Biochemist: The target is isopentenyl-diphosphate Delta-isomerase, with this sequence: MNQMIEELLILVNQQDTPIGTMPKLLAHQRGCLHRAFSIFIFNHKNELLIQQRALHKYHSAGQWANSCCSHPRPQEETHDAALRRLNDELGFSTELKHVGEFIYKADVYGGLIEHEYDHLFVGYYDALVIPNPDEVSAIRWVSLDVLDKEIRIHPEKFTPWFKKIWEKYPLLNFYS

The starting minibinder is: QKELYDLDYNKEELEELVEFDRIFEKMFEELMLKQMENGPDEEEIEAFFEMYEESYEAFMEAILEKRKKQ

Predicted starting complex, target first:
């Protein structure tokens, strides 16, 4: 039962006010604005932890993205959802600082549309990461300069939402 | 589509909605895996979503009808 509730999204208006609940697939098919979060984990060398999506995912399979992104459940606080999914996907817990939010819209493979009121969180972690193989096929620690070049040279290797975040919000300055 | 996005679903309605979504997500996953092997087919994806939309509207109409009879 609890697993099934995770497949429902919080629909929001432009002010992040909840206006409804919708199944995940339908919300992405219709391009409805829904609440989401993106987590960025750094180590002491200022390298960003990036993840490769599992190959069985129905969109963006095998593409690289930020450390973790997902959606709160209905009535779940976004910070709590971020902590929960970080642990579920990457196997660890750390403090997360809310650092911003923005709305973005992007077409993804399969005729789906990401349309998110996205809350951005930053955290730090220096120990071994053991990702959940059901969610994540690989991880990398990458310096921001190298990442910027890889996204420019091989944009097809990265998810549309990560590229959108990278364009609008130079994550290189999250620490400032 | 009145009240289709009502946050105030009861437990039975939530269970039915989640089961509906699970079935269609599985079907979509199988479709996408097939297209990874055989190449993209946008018409097949469009047909899937036409069926999904019609099924969702019928499902939500049934929920709303139940609420009216109560």
């Amino acid at each position: 039962m609890n697993q099934m509730i995770e497949e429902l999204l919080i629909l929001v208006n432009q002010q992040d006010t909840p206006i409804g609940t919708m199944p995940k697939l339908l919300a992405h098919q219709r391009g409805c604005l829904h609440r989401a979060f993106s987590i960025f984990i750094f180590n002491h060398k200022n390298e960003l932890l990036i993840q490769q999506r599992a190959l069985h995912k129905y969109h963006s399979a095998g593409q690289w993205a930020n450390s973790c992104c997902s959606h709160p459940r209905p009535q779940e606080e976004t910070h709590d959802a971020a902590l929960r999914r970080l642990n579920d996907e990457l196997g660890f817990s750390t403090e997360l600082k809310h650092v911003g939010e923005f709305i973005y819209k992007a077409d993804v493979y399969g005729g789906l549309i990401e349309h998110e009121y996205d809350h951005l969180f930053v955290g730090y972690y220096d120990a071994l990461v053991i990702p959940n193989p059901d969610e994540v096929s690989a991880i990398r620690w990458v310096s921001l300069d190298v990442l910027d070049k890889e996204i420019r040279i091989h944009p097809e290797k990265f998810t549309p939402w990560f590229k959108k975040i990278w364009e609008k919000y130079p994550l290189l300055n999250f620490y400032s | 589509q009145k009240e289709l996005y009502d946050l105030d679903y009861n437990k039975e309605e939530l269970e039915e909605l989640v089961e509906f979504d699970r079935i269609f997500e599985k079907m979509f996953e199988e479709l996408m895996l097939k297209q990874m092997e055989n190449g993209p087919d946008e018409e097949e994806i469009e047909a899937f979503f036409e069926m999904y939309e019609e099924s969702y509207e019928a499902f939500m109409e049934a929920i709303l009808e139940k609420r009216k009879k109560q």

Where do they meet?

Structural biologist: The binder lays two helices and its N-terminal loop across a largely nonpolar surface. On the target, this includes Leu8, Leu11 and Ile19 through Pro23 in strands, a helical stretch bearing Leu25, Leu26, Gln29 and Arg30, and loops carrying Tyr58, Tyr109 and Gly110. Every structure and outcome here is a computed prediction rather than a measurement.

Biochemist: Does binding survive Leu7Glu intact?

Structural biologist: Yes, it is predicted to hold. Leu7, in the binder's N-terminal loop, has no steady target contact. Glutamate reaches the target's Gly20, while binder Tyr5 loses target Leu11 and binder Phe48 loses target Leu25. With no net gain, the starting design remains the current lead.

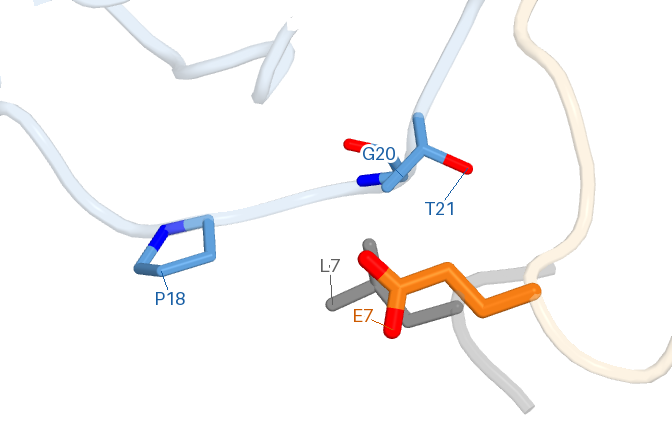
Leu7Glu near the target's Pro18, Gly20 and Thr21, with the old side chain gray, the new one orange and target residues blue. In every panel, a dashed line is a polar contact in that particular model; the text follows the consensus of the predictions, so the two can differ.

Biochemist: Is Met32Lys a favourable change?

Structural biologist: It is predicted to be neutral, so it is not kept. Met32, in the first helix, lies against the target's Tyr58 and Tyr109. Lysine retains only Tyr109, plausibly using the nonpolar stem of its side chain.

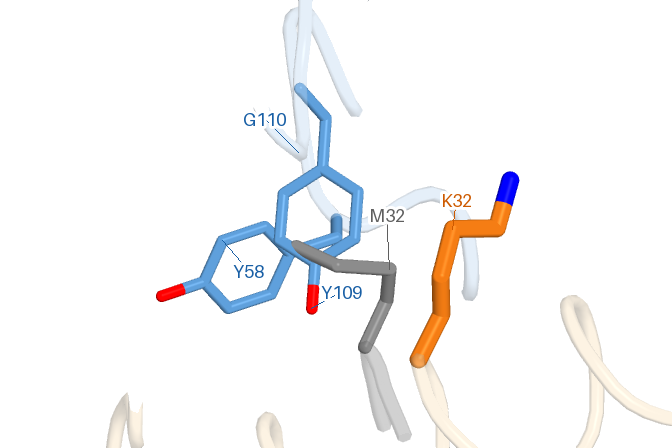
Met32Lys beside the target's Tyr58, Tyr109 and Gly110.

Biochemist: Is Met32Thr likely to gain or lose affinity?

Structural biologist: Likely neither, and the current lead stands. Threonine also keeps the target's Tyr109 and gives up Tyr58, while binder Gln35 gains a hydrogen bond to Tyr109. Since both a long charged residue and a short polar one are tolerated, methionine's contact with Tyr58 seems dispensable.

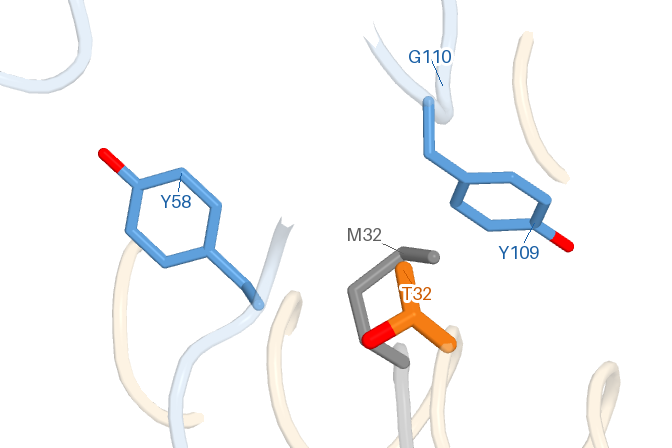
Met32Thr beside the target's Tyr58, Tyr109 and Gly110.

Biochemist: Is Val18Ala worse at binding than the current lead?

Structural biologist: No, it is predicted to be better, and it becomes the current lead. Alanine in the first helix touches the target's Met4 and Leu8, just as valine does. Nearby, binder Asp21 gains a hydrogen bond to the backbone of target Leu25, and binder Leu7 meets target Ile19. The smaller side chain may let the helix settle more comfortably, and alanine also favours helical structure more than valine does.

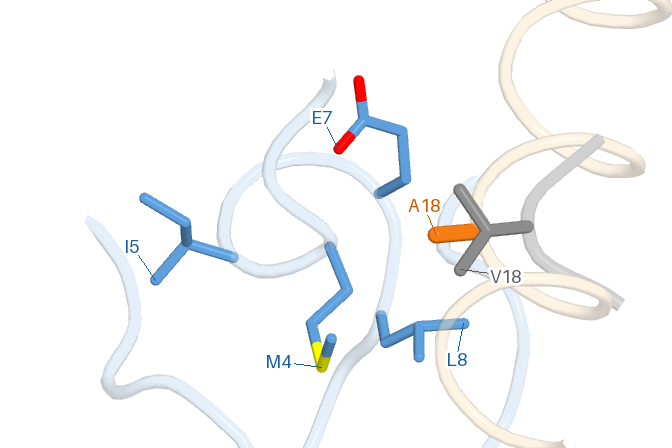
Val18Ala with the target's Met4, Ile5, Glu7 and Leu8.

Biochemist: Does Phe48Lys make a poorer binder?

Structural biologist: Yes, a far poorer one in the prediction. Phe48, in the second helix, rests on the target's Leu25. With lysine there is no reliable bound arrangement, so I cannot describe new contacts. A charge probably suits this greasy spot badly, and losing the ring may also disturb packing between the binder's helices.

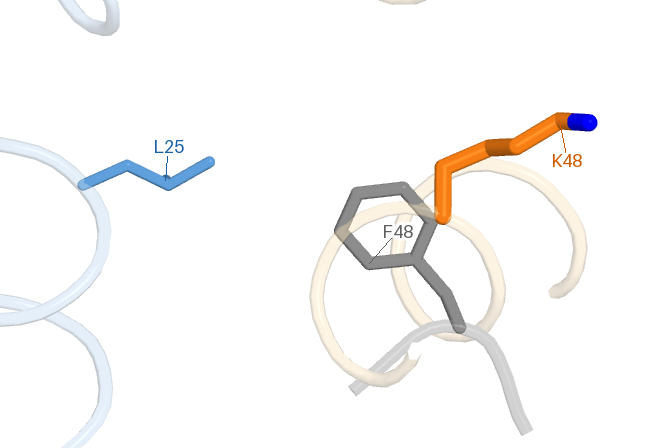
Phe48Lys and the target's Leu25.

Biochemist: Where does Leu17Phe land relative to the current lead?

Structural biologist: Below it in predicted binding. Leu17, in the first helix, contacts the target's Leu8, and phenylalanine adds Pro23. However, binder Ala18 loses target Leu8 and binder Tyr9 loses target Thr21. The ring seems to win its extra contact at its neighbours' expense.

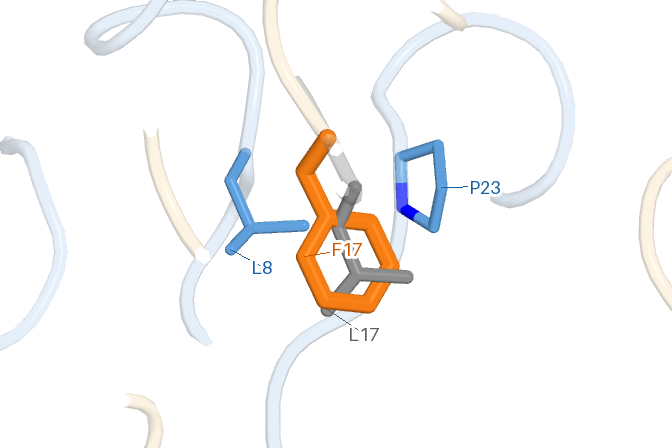
Leu17Phe with the target's Leu8 and Pro23.

Biochemist: Does binding come through Leu14Phe intact?

Structural biologist: No, it is predicted to weaken. Leu14, one helical turn earlier, also sits on the target's Leu8. Phenylalanine extends to the target's Thr21 and Pro74, but binder Tyr9 loses Thr21, binder Leu7 loses target Pro18, and binder Tyr52 loses target Leu25. Again, added bulk near target Leu8 appears to displace other packing.

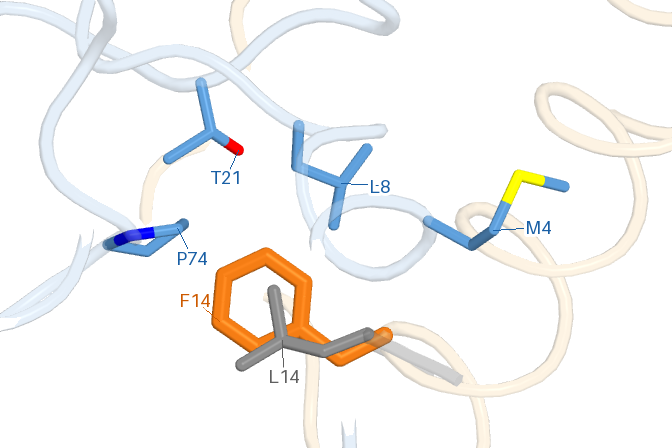
Leu14Phe with the target's Met4, Leu8, Thr21 and Pro74.

Biochemist: Would Tyr56Trp be favourable for binding?

Structural biologist: Yes, strongly favourable in the prediction, and it joins Val18Ala in the current lead. Both residues, in the second helix, lie on the target's Pro23 and Leu26, and binder Ala18 even loses target Met4. New partners therefore do not explain the gain. My inference is that the broader indole ring covers the same nonpolar patch more completely.

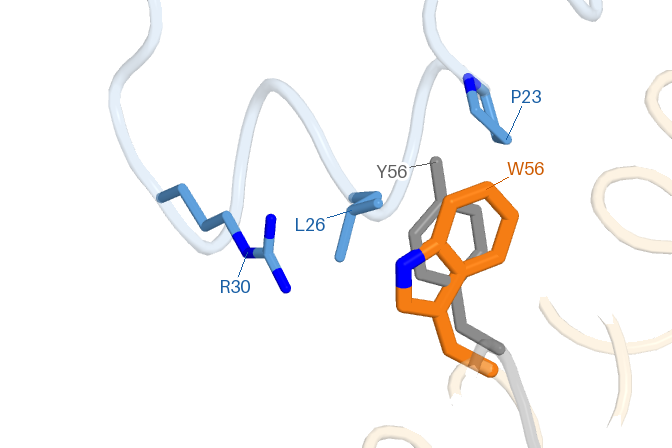
Tyr56Trp with the target's Pro23, Leu26 and Arg30.

Biochemist: Should Glu3Leu gain or lose affinity?

Structural biologist: It is expected to lose a great deal. Glu3, near the binder's N-terminus, has no persistent contact with the target, yet the leucine variant cannot be placed with confidence. The contacts offer no explanation.

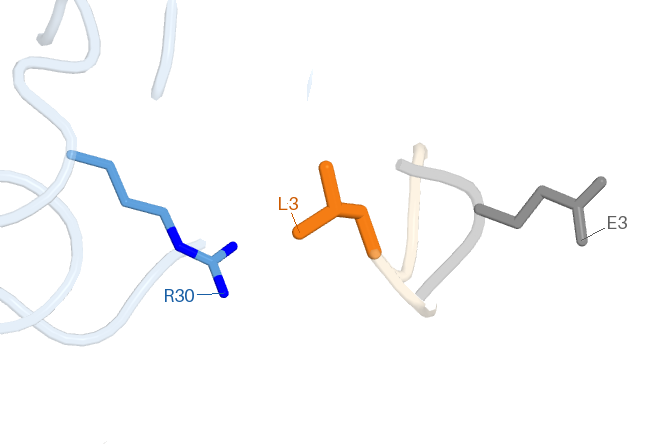
Glu3Leu, with the variant overlaid on the earlier design's pose, and the target's Arg30.

Biochemist: Is Tyr5Pro worse than the current lead?

Structural biologist: Yes, predicted binding is far worse. Tyr5 spreads from the binder's loop over the target's Leu11, Ile19 and Met22, whereas the proline variant has no dependable docked position. Proline removes the aromatic surface and restricts the backbone, and either could matter.

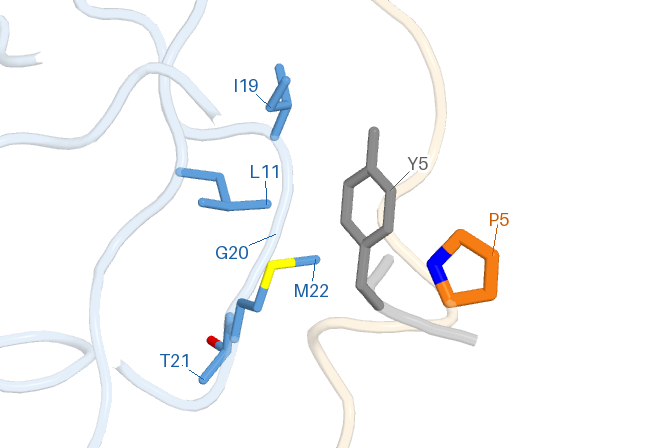
Tyr5Pro, with the variant overlaid on the earlier design's pose, near the target's Leu11, Ile19, Gly20, Thr21 and Met22.

Biochemist: Is the Asp6Leu variant a poorer binder?

Structural biologist: Yes, much poorer by prediction. Asp6, in the same loop, only grazes the target's Ile19 and Gly20. With leucine, binder residues 6 and 7 form backbone hydrogen bonds to target Thr21. But binder Tyr5 loses target Ile19, binder Leu17 loses target Pro23, and binder Ala18 loses target Leu8. The loop seems to rearrange, gaining hydrogen bonds that do not repay the lost packing.

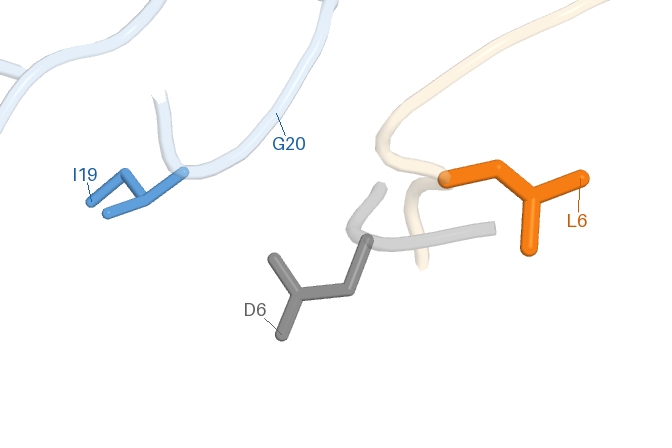
Asp6Leu beside the target's Ile19 and Gly20.

Biochemist: Where does Asp21Ala fall against the current lead?

Structural biologist: Below it, according to the prediction. Asp21, in the first helix, touches the target's Glu7, Pro23 and Lys24, and hydrogen-bonds to the backbone of Lys24 and Leu25. Alanine keeps only Pro23. A carboxylate is well suited to accepting hydrogen bonds from backbone amides, and that apparently outweighs any repulsion from the target's Glu7.

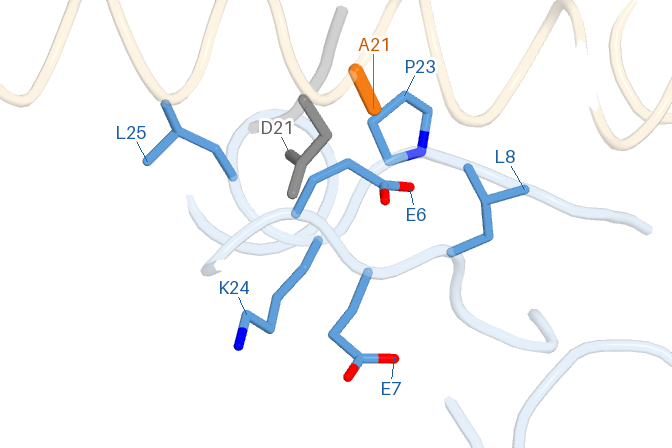
Asp21Ala with the target's Glu6, Glu7, Leu8, Pro23, Lys24 and Leu25.

Biochemist: Does binding survive Phe28Tyr?

Structural biologist: Yes, and it is predicted to improve, so the current lead now carries this substitution too. The ring, in the first helix, keeps its contacts with the target's Leu25, Tyr58, Gly110 and Leu112, and tyrosine adds a hydrogen bond to the Gly110 backbone. Binder Met32, Gln35 and Ile45 also gain contacts with that target loop. The hydroxyl probably helps secure the loop without sacrificing nonpolar packing.

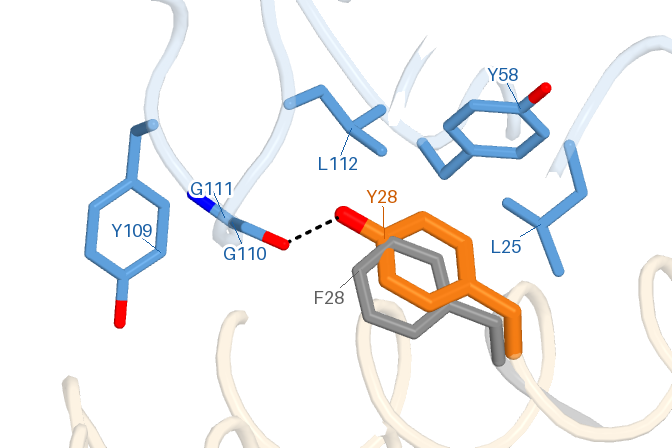
Phe28Tyr with the target's Leu25, Tyr58, Tyr109, Gly110, Gly111 and Leu112.

Biochemist: Is Phe49Gln a favourable substitution?

Structural biologist: No, it is predicted to be very unfavourable. Phe49, in the second helix, lies against the target's Leu25, Gln29 and Gly111. Glutamine makes hydrogen bonds with Gln29 and Gly111 but abandons Leu25, and binder Tyr9, Leu14 and Leu17 lose contacts further away. Polar bonds seem a poor exchange for a ring covering that leucine.

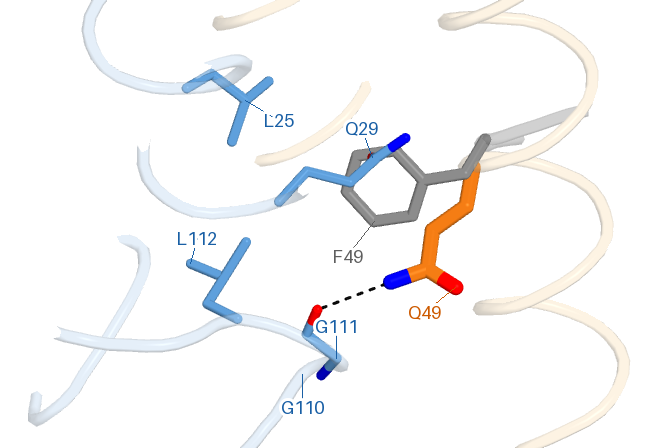
Phe49Gln with the target's Leu25, Gln29, Gly110, Gly111 and Leu112.

Biochemist: On this current lead, is Tyr5Pro likely to gain or lose affinity?

Structural biologist: Likely to lose it. Here binder Tyr5 covers the target's Leu11, Ile19 and Met22 and also forms a backbone-to-backbone hydrogen bond with Thr21. Proline, which has neither an aromatic ring nor an amide hydrogen, holds no lasting contact with the target.

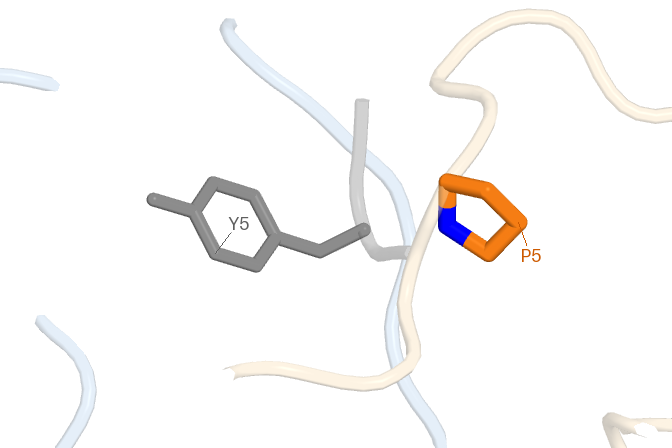
Tyr5Pro, with the old binder overlaid on the new pose and no target residue close enough to be drawn.

Biochemist: Is Phe24Trp worse at binding?

Structural biologist: No, the two are predicted to be comparable, and phenylalanine stays. Either ring, in the first helix, only brushes the target's Leu25, although with tryptophan binder Phe48 loses that leucine. The larger ring seems to find no further target surface to cover.

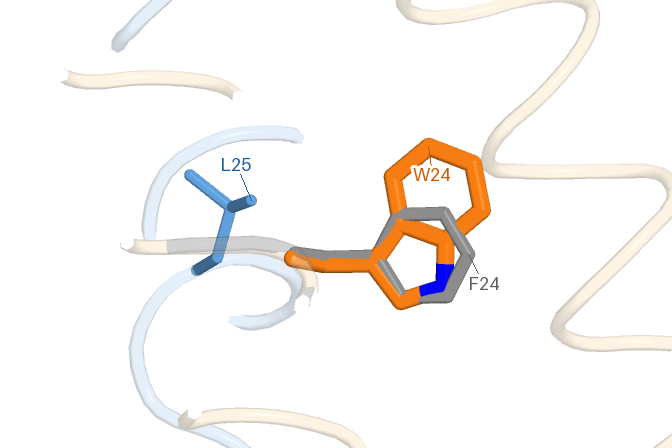
Phe24Trp and the target's Leu25.

Biochemist: Is Tyr5Arg a poorer binder than the current lead?

Structural biologist: Yes, it is predicted to be far poorer. Arginine touches the target's Leu11 and Gly20, but gives up Ile19, Met22 and the backbone bond to Thr21. Since arginine has an ordinary backbone, proline's rigidity cannot be the whole story at this position. Both results suggest that the tyrosine side chain helps seat the loop.

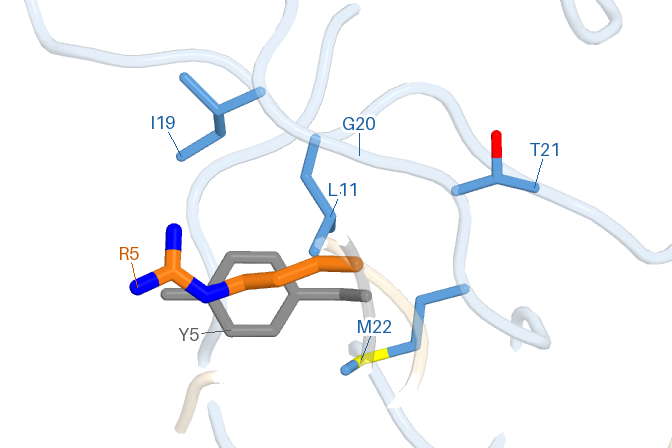
Tyr5Arg with the target's Leu11, Ile19, Gly20, Thr21 and Met22.

Biochemist: Which design is best overall?

Structural biologist: Val18Ala/Phe28Tyr/Tyr56Trp, which has a confidently modelled interface and is predicted to bind far better than the start. Its sequence is: QKELYDLDYNKEELEELAEFDRIFEKMYEELMLKQMENGPDEEEIEAFFEMYEESWEAFMEAILEKRKKQ

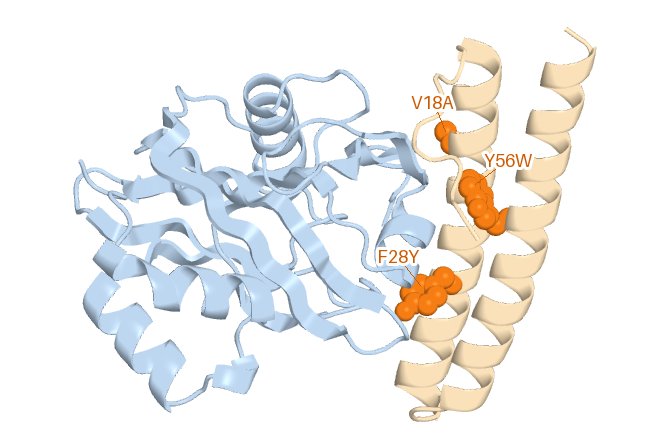
The whole final complex, with the target pale blue, the binder pale orange and the side chains that differ from the start as orange spheres.

Biochemist: What does this target want from a binder?

Structural biologist: The predictions favour aromatic rings on its nonpolar patches. These are binder Tyr5 over target Leu11, Ile19 and Met22, binder Trp56 over target Pro23 and Leu26, and binder Tyr28, Phe48 and Phe49 around target Leu25. Binder Tyr52 also packs there and binder Glu53 pairs with target Arg30, though neither is tested by substitution. Hydrogen bonds to the target's backbone appear valuable when packing is preserved, as with binder Asp21 and Tyr28.

Near target Leu8, the predictions prefer modest side chains: leucine at binder positions 14 and 17, and alanine at 18. Binder positions 7, 24 and 32 tolerate the substitutions tried. The changes to avoid are extra bulk at 14 or 17, replacing the rings at 5, 48 or 49 with polar or charged residues, proline at 5, and trimming away Asp21. Leucine in place of binder Glu3 or Asp6 is also strongly disfavoured, even though those residues hardly meet the target.